How does an antibody hold on to a surface where greasy patches lie right beside charges of both signs? That is the problem posed by this site on bacterial translation initiation factor IF-1, a stretch of strands and flanking loops. Covering a nonpolar patch can also pull water away from its polar neighbors, which then need new partners.

The target sequence is: MARSSTPRRGPRRSSRTRTRNTDGEVQKEEAVVLDAVVTQALPNAMFEVQLENEHKLIAYAAGRMRRYFIRITPGDRIRVELSPYDLTRGRIVYRYRD

The starting antibody Fv is: VH: QVQLQESGPGLVKPSETLSLTCTVSGFSIKYSSVHWVRQAPGKGLEWLGVIFYLGNAKYNTPFTSRLTISVDTSKNQFSLKLSSVTAADTAVYYCARAMESAFAHWGQGTLVTVSS VL: EIVLTQSPDFQSVTPKEKVTITCRASQSVDFFLHWYQQKPDQSPKLLIKHASQLESGIPSRFSGSGSGTDFTLTINSLEAEDAATYYCQQSDNYPFTFGQGTKLEIK

Folding the sequences together gives this model.
Amino acid sequence: MARSSTPRRGPRRSSRTRTRNTDGEVQKEEAVVLDAVVTQALPNAMFEVQLENEHKLIAYAAGRMRRYFIRITPGDRIRVELSPYDLTRGRIVYRYRD
Amino acid sequence: QVQLQESGPGLVKPSETLSLTCTVSGFSIKYSSVHWVRQAPGKGLEWLGVIFYLGNAKYNTPFTSRLTISVDTSKNQFSLKLSSVTAADTAVYYCARAMESAFAHWGQGTLVTVSS
Amino acid sequence: EIVLTQSPDFQSVTPKEKVTITCRASQSVDFFLHWYQQKPDQSPKLLIKHASQLESGIPSRFSGSGSGTDFTLTINSLEAEDAATYYCQQSDNYPFTFGQGTKLEIK
Repeated sequence: MARSSTPRRGPRRSSRTRTRNTDGEVQKEEAVVLDAVVTQALPNAMFEVQLENEHKLIAYAAGRMRRYFIRITPGDRIRVELSPYDLTRGRIVYRYRD
Repeated sequence: QVQLQESGPGLVKPSETLSLTCTVSGFSIKYSSVHWVRQAPGKGLEWLGVIFYLGNAKYNTPFTSRLTISVDTSKNQFSLKLSSVTAADTAVYYCARAMESAFAHWGQGTLVTVSS
Repeated sequence: EIVLTQSPDFQSVTPKEKVTITCRASQSVDFFLHWYQQKPDQSPKLLIKHASQLESGIPSRFSGSGSGTDFTLTINSLEAEDAATYYCQQSDNYPFTFGQGTKLEIK
């Protein structure tokens, strides 16, 4: 399977993580963000992915990945966002280029 | 060597609370979910609910007022409490680990009988 | 909630024959449909995940097909050990639901 050569820049750094100290509040994370490896492509732009703790879950291409038709293939390292209230399906938001 | 094992009293009186524990090993519960499924004698499988490792739970609609599912991550234990039980709650109770939302690993099940 | 209806409820089958069990969903579940085998006094055993993916360790005589609302489990050459009750289950939406089951017996 040919590896995609589409250039990818890392996700834009979220300004959410730079809470200014003027109000003294610590902002909670909106999502659990994890690195994973794609183990299988599934229909409808979905993928089986494996986390570092060997847990597998279904993830789907979202945002720029979907809009730009970024090719994701087994073996790719990717970044997944998970809802803290339902960790069974994730959003693929970035593909590492190594 | 993924293992799940249900434990708890096999006999519960009507109107009381059924309380079960699922002890897990052989996998990290981080980012995992554990489901509870029951089966009345001679009947089909009935999904009761799910708990995610951070403690969020979802319940099947008929059970939302009677069912509590919880997790103690320090003990690798998941718990089920079903209040106000009747004979209709007599069943084998299973816990199961979901992988990609399919139930890949099941406990052996524990029979709970609701009887006077 | 999504209702899964299996057909048939019961089937008596001769060894070596092909067996087909269907599962129809009341609304689309995409490919989030799984099949389990359950023998008496045992826990269910996952056979097929995501409509057609054979679980590791399951004999290749088992296969699954379908998407959306109509799904099929096929046993190509029935073995005596395949006498069991078979369930479909959807995981497209909460609450998760099971079909009512299909009991297979050997003639």

Every structure and outcome here comes from calculation, and none rests on a binding measurement. Binder residues carry H: for the heavy chain or L: for the light chain, and target residues have no prefix. Numbering runs sequentially along each chain and follows no antibody scheme. Each design is made from, and compared with, the working design, meaning the best so far.

Problem: In the starting Fv, H:F52 in CDR-H2 rests on Y85 and D86, while H:M99 in CDR-H3 lies against H55 and K56. What do H:F52H and H:M99W do together?

Solution: Computed binding goes down sharply, and no reliable bound structure emerges. Histidine may be too polar or tryptophan too bulky, but the pair does not separate these possibilities. Neither is kept.

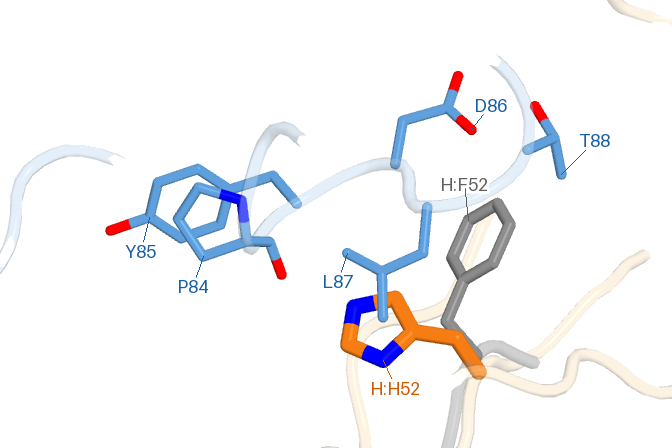
H:F52H is overlaid on the earlier pose near Y85 and D86, with the old side chain gray, the new one orange and target residues blue. Each close-up shows one of several predicted models, with close polar atoms joined by dashes; the discussion ignores those that don't recur across predictions.

Problem: H:Y31 in CDR-H1 covers V32, L34 and L51 and makes a backbone hydrogen bond to H55. How does the smaller ring of H:Y31H fare?

Solution: It is strongly disfavored by the calculation, and tyrosine stays. The binder's placement becomes uncertain. A small, polar ring is probably a poor cover for these aliphatic side chains.

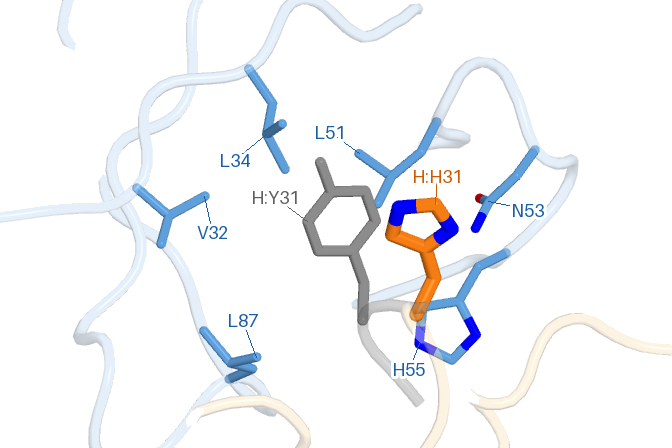
H:Y31H is overlaid on the earlier pose beside V32, L34 and L51.

Problem: The patch under H:Y31 is made of valine and leucine. What happens when H:Y31V offers it a side chain of the same kind?

Solution: The change is predicted to be very harmful and is dropped. There are no trustworthy contacts to inspect, but valine, though nonpolar, may be too short to span the patch.

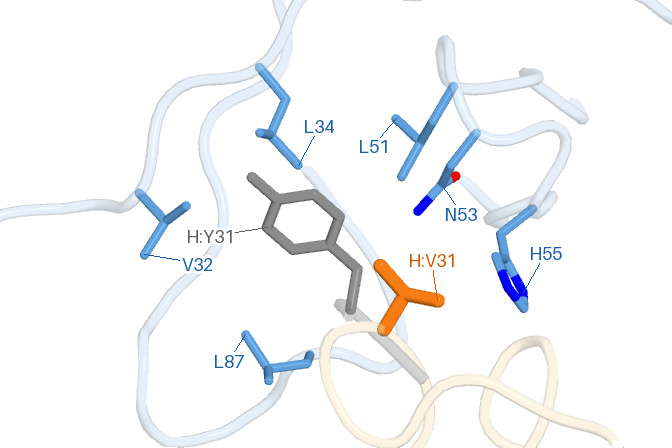
H:Y31V is shown with V32, L34, L51 and H55.

Problem: H:Y31 also touches the polar H55. What does an acid, H:Y31D, do here?

Solution: Computed binding falls steeply, with no well-defined complex, so the working design stands. Aspartate would likely give up water beside nonpolar groups that offer nothing in return.

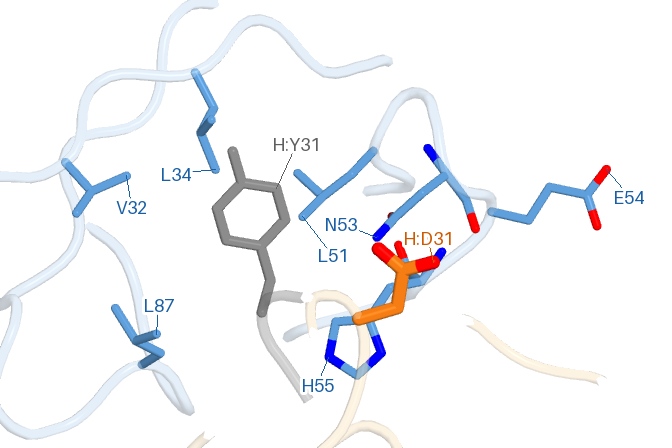
H:Y31D is overlaid on the earlier pose near L34, L51, E54 and H55.

Problem: H:Y31R replaces the ring on V32, L34 and L51 with a long chain ending in a positive charge. What follows?

Solution: The calculation strongly disfavors it, and it is set aside. The binding geometry is unresolved. Arginine has the reach, but its charged tip probably suits this patch poorly.

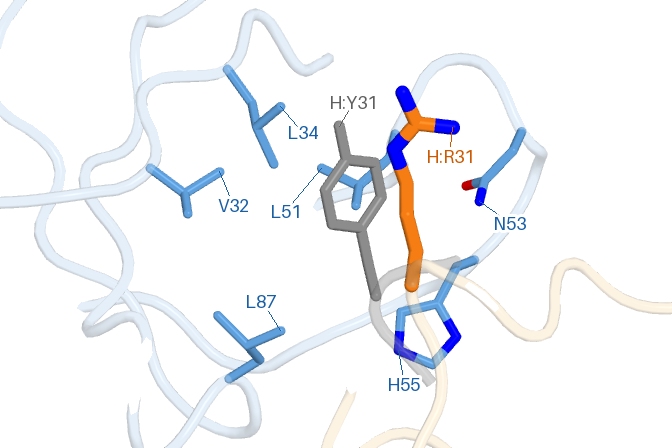
H:Y31R is overlaid on the earlier pose beside V32, L34 and L51.

Problem: In CDR-L1, L:F31 sits against L42, P43 and M46. How does L:F31L compare?

Solution: Computed binding goes down, and phenylalanine is retained. The variant cannot be placed with confidence, so the cause is unclear. Leucine keeps the nonpolar character, which suggests that shape may matter too.

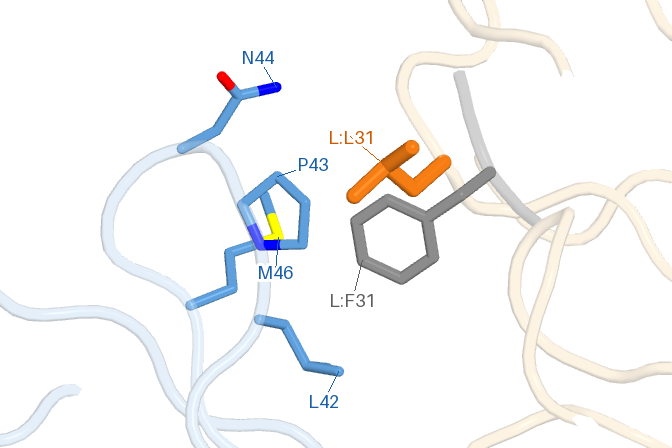
L:F31L is shown with L42, P43 and M46.

Problem: L:D92 in CDR-L3 only grazes R89. What is the effect of swapping its acid for an amide, L:D92N?

Solution: It is predicted to be harmful and is not kept. No dependable structure results, and so faint a contact explains little. Opposite charges attract at a distance, however, so the acid may help without touching closely.

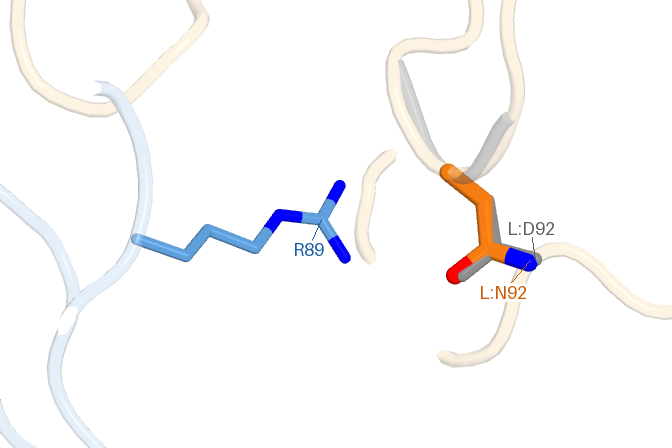
L:D92N is overlaid on the earlier pose near R89.

Problem: H:E100 in CDR-H3 lies against K56, L57 and I58, and also close against the likewise negative E48. What does H:E100S do?

Solution: Computed binding goes up greatly, and this becomes the working design. Serine hydrogen-bonds to E48 and still touches I58, while its backbone bonds to that of K56. Elsewhere, H:F52 reaches L87 and H:K58 forms a salt bridge with D86, although L:H50 leaves I58 and L:K49 nears the similarly charged K56. The likely gain is that a small hydrogen-bond donor replaces repulsion between acids and lets the backbones meet.

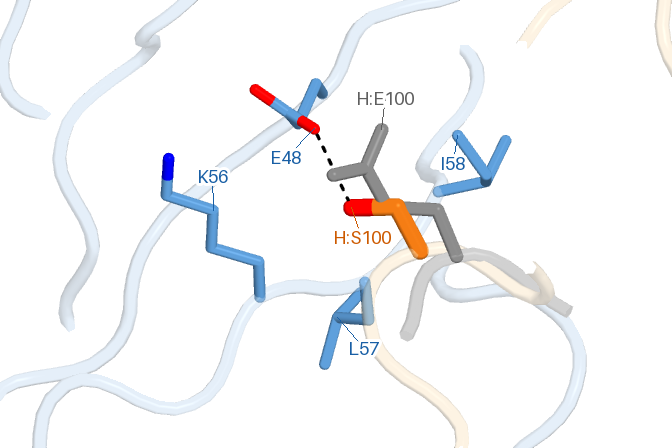
H:E100S is shown with E48, K56, L57 and I58.

Problem: With that serine in place, H:Y31 still covers V32, L34 and L51 and bonds to H55. What if H:Y31G removes its side chain?

Solution: The design is heavily disfavored by the calculation and is discarded. The backbone bond to H55 survives, but the nonpolar packing disappears. CDR-H2 also loses contacts with P84, Y85 and D86, while H:S28 and L:H50 regain N53 and I58. The value of this position appears to lie largely in its side chain.

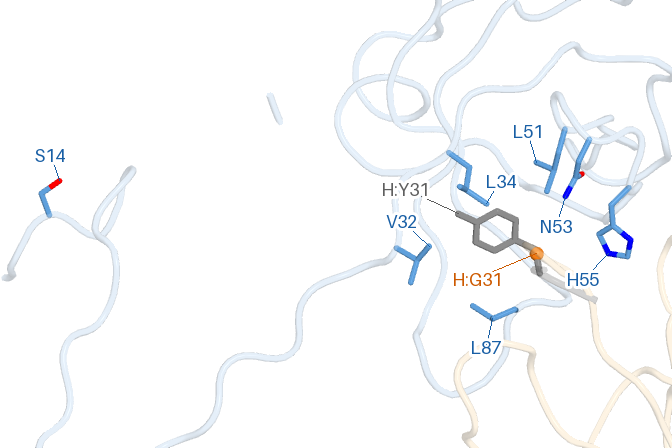
H:Y31G is shown with V32, L34, L51 and H55.

Problem: H:K58 in CDR-H2 pairs with the charge of D86. How does H:K58R affect the design?

Solution: It is predicted to be harmless but no real help, so lysine stays. Arginine makes the same salt bridge, and L:H50 picks up L42. Either positive side chain seems adequate.

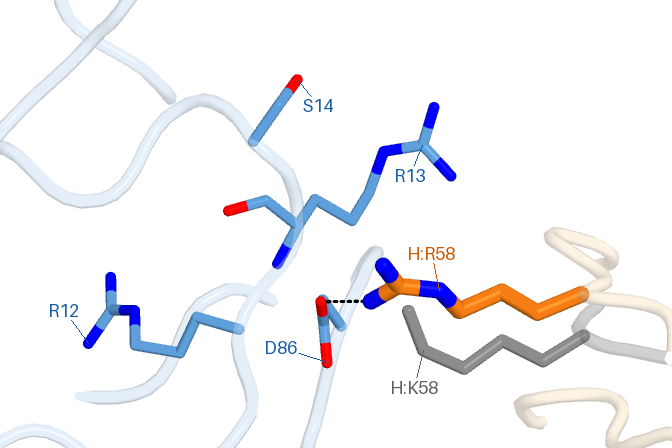
H:K58R is shown with D86 and R13.

Problem: H:S28 in CDR-H1 now just brushes N53. The framework residue L:K49 forms a salt bridge with E48 but lies near K56. What comes of H:S28R with L:K49I?

Solution: Computed binding drops a long way, and both changes are abandoned. The complex is too uncertain to read. Losing the bridge to E48 may cost more than easing repulsion from K56 saves, though the new arginine could also be responsible.

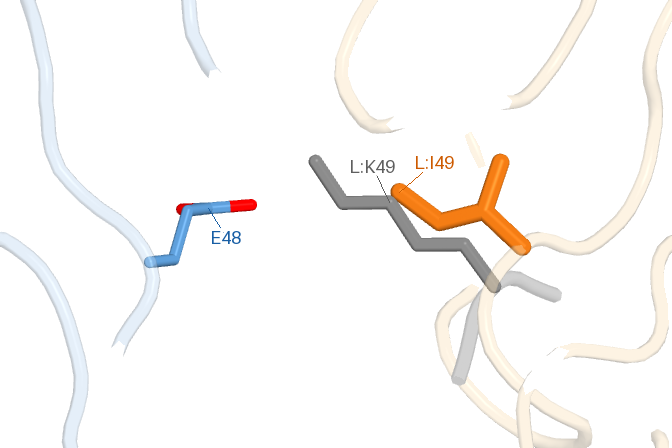
L:K49I is shown with E48.

Problem: H:Y31M trades the ring on V32, L34 and L51 for a long, flexible, nonpolar chain. How does it fare?

Solution: The calculation disfavors it, and tyrosine remains. Methionine keeps those contacts and the backbone bond to H55, even adding L87, while H:S28 settles against N53. The contacts alone do not explain the loss. A rigid, flat ring may fit more snugly and give up less freedom on binding.

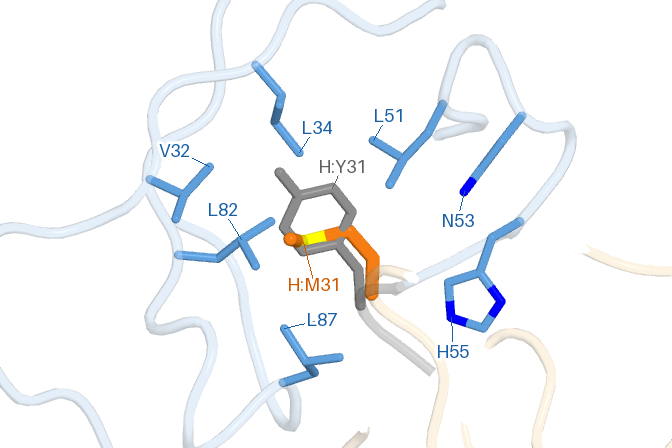
H:Y31M is shown with V32, L34, L51 and L87.

Problem: H:Y31S puts a small hydroxyl side chain at the same patch, and L:S91E adds an acid where a CDR-L3 serine lightly touches R89. What is their joint effect?

Solution: The pair is predicted to be very harmful and is left behind. No convincing bound arrangement appears. Uncovering the patch would fit the earlier results, but the glutamate's own effect is unknown.

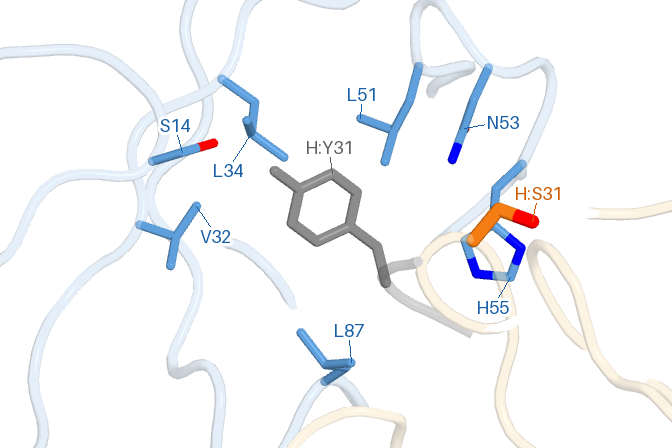
H:Y31S is overlaid on the earlier pose near V32, L34 and L51.

Problem: H:Y31F removes the hydroxyl from the ring on V32, L34 and L51, while L:F31P replaces a ring now resting on P43. What do they do together?

Solution: Computed binding is essentially unchanged, and the working design stays as it is. H:F31 preserves the tyrosine's contacts, L:P31 touches L42 and P43, and L:H50 gains L42. The hydroxyl seems dispensable and proline's compact ring tolerable, although opposing effects could be canceling.

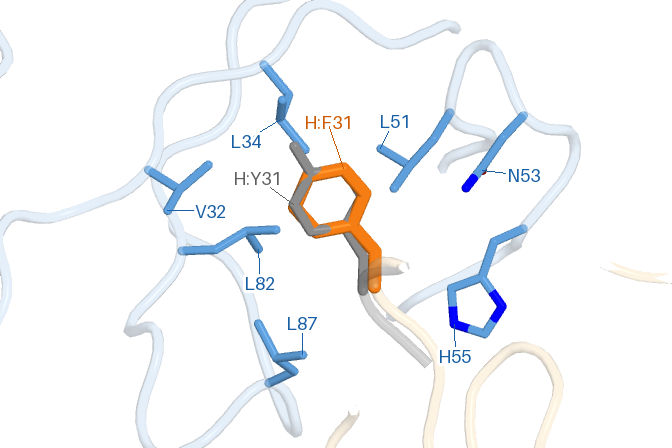
H:Y31F is shown with V32, L34, L51 and H55.

Problem: H:L54 in CDR-H2 leans on P84 in a target loop. What happens with the shorter, more polar H:L54T?

Solution: The change is favored by the calculation and joins the working design. Threonine still touches P84 and adds a hydrogen bond to its backbone. H:N56 shifts its hydrogen bond from the backbone of Y85 to that of P84, and H:S28 meets N53. Threonine probably suits this loop because it offers both a methyl group for packing and a hydroxyl for the carbonyl.

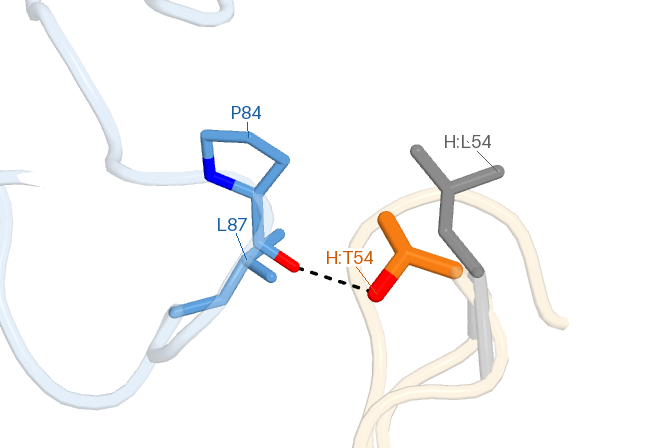
H:L54T is shown near P84 and L87, with the old binder overlaid on the new pose.

Problem: L:F32 in CDR-L1 sits among M46, I58 and R89. How does the design respond to L:F32G?

Solution: The change is predicted to be severely harmful, so phenylalanine stays. The variant's position on the target is in doubt. Glycine would presumably leave a gap where the ring joined these side chains, and it may also loosen the loop.

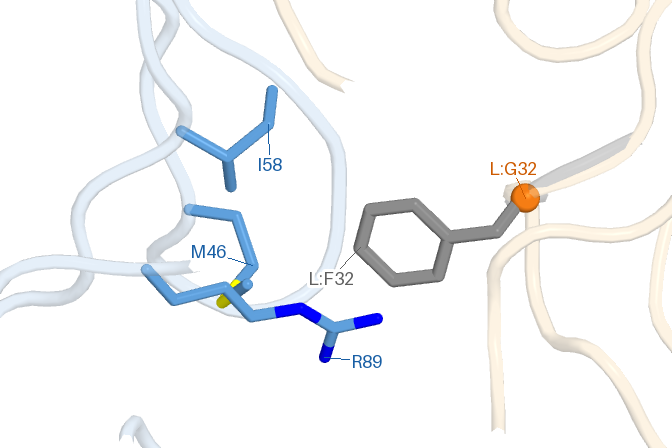
L:F32G is overlaid on the earlier pose near M46, I58 and R89.

Problem: H:S100 bonds to E48 and the backbone of K56, and touches I58. L:D92 now holds R89 through a salt bridge and a backbone hydrogen bond. What results from H:S100E with L:D92K?

Solution: Computed binding goes far down, and neither change is carried forward. The model finds no settled way to bind. Each change would set like charges side by side, at E48 and R89 respectively, so both plausibly contribute.

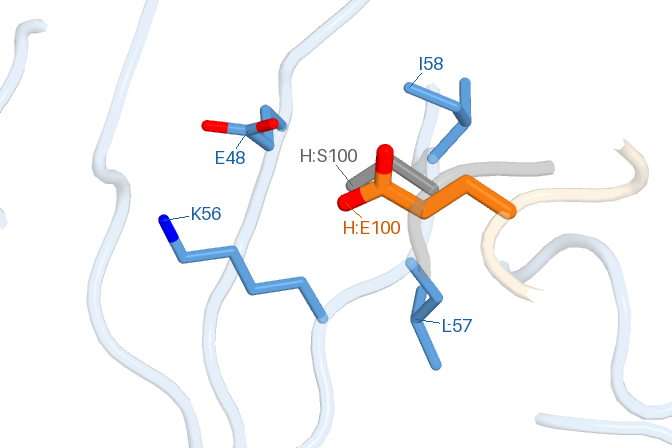
H:S100E is shown with E48, K56, L57 and I58.

Problem: H:A98 in CDR-H3 makes faint contact with H55, and L:D30 in CDR-L1 hydrogen-bonds to N44. What do H:A98L and L:D30I do together?

Solution: The pair is predicted to be helpful, and both enter the working design. Leucine only skims H55 and T88, and isoleucine brushes N44 without the hydrogen bond. L:Y94 now rests on D86 and hydrogen-bonds to it, while H:K58 gives up its salt bridge there. H:S100 leaves I58, and L:K49 no longer crowds K56. The new side chains' own contacts do not explain the gain, which may come from a shift of the wider interface, and neither change can be credited alone.

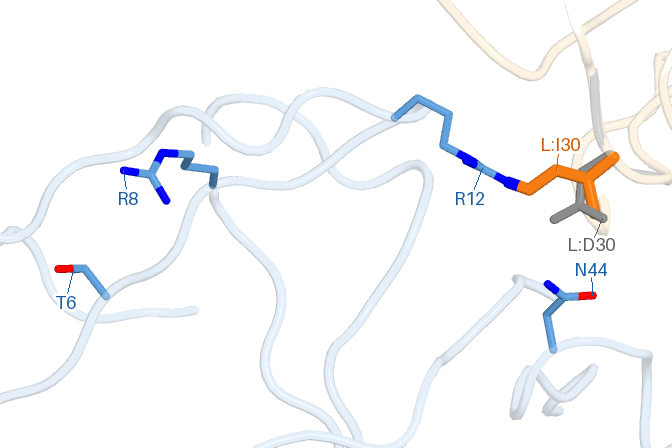
L:D30I is shown with N44, T6, R8 and R12.

The best design overall carries H:L54T, H:A98L, H:E100S and L:D30I, and the calculation strongly favors it over the start, with a confidently predicted interface.

Its sequence is: VH: QVQLQESGPGLVKPSETLSLTCTVSGFSIKYSSVHWVRQAPGKGLEWLGVIFYTGNAKYNTPFTSRLTISVDTSKNQFSLKLSSVTAADTAVYYCARLMSSAFAHWGQGTLVTVSS VL: EIVLTQSPDFQSVTPKEKVTITCRASQSVIFFLHWYQQKPDQSPKLLIKHASQLESGIPSRFSGSGSGTDFTLTINSLEAEDAATYYCQQSDNYPFTFGQGTKLEIK

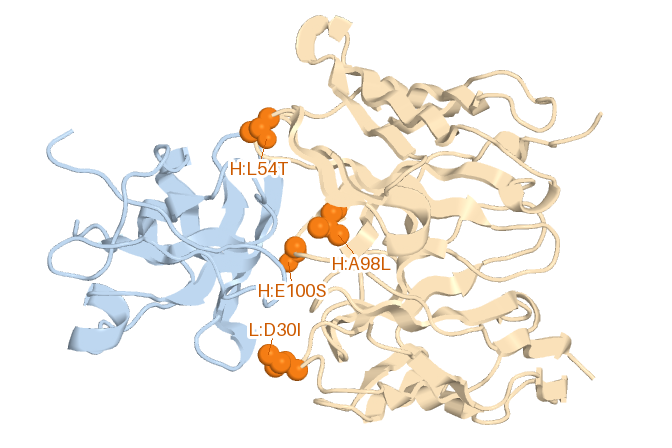
The whole final complex is shown with the target pale blue, the binder pale orange and the side chains that differ from the start as orange spheres.

The predictions favor a binder that lays rings on this target's nonpolar patches. V32, L34 and L51 call for a large aromatic side chain such as H:Y31, with phenylalanine a likely alternative and methionine a poorer one. L:F32 should stay over M46, I58 and R89, and L:F31 over L42 and P43, where leucine is disfavored but proline may be tolerated.

Around those patches, the predictions favor matched polar partners: a small hydroxyl side chain at H:S100 for E48, another at H:T54 for the backbone of P84, an acid at L:D92 for R89, and probably a positive charge at L:K49 for E48. H:K58 can be lysine or arginine, and nonpolar H:L98 and L:I30 are supported only as a pair. What they advise against is replacing H:Y31 with something small, polar or charged, stripping the ring from L:F32, or setting a like charge beside E48 or, probably, R89.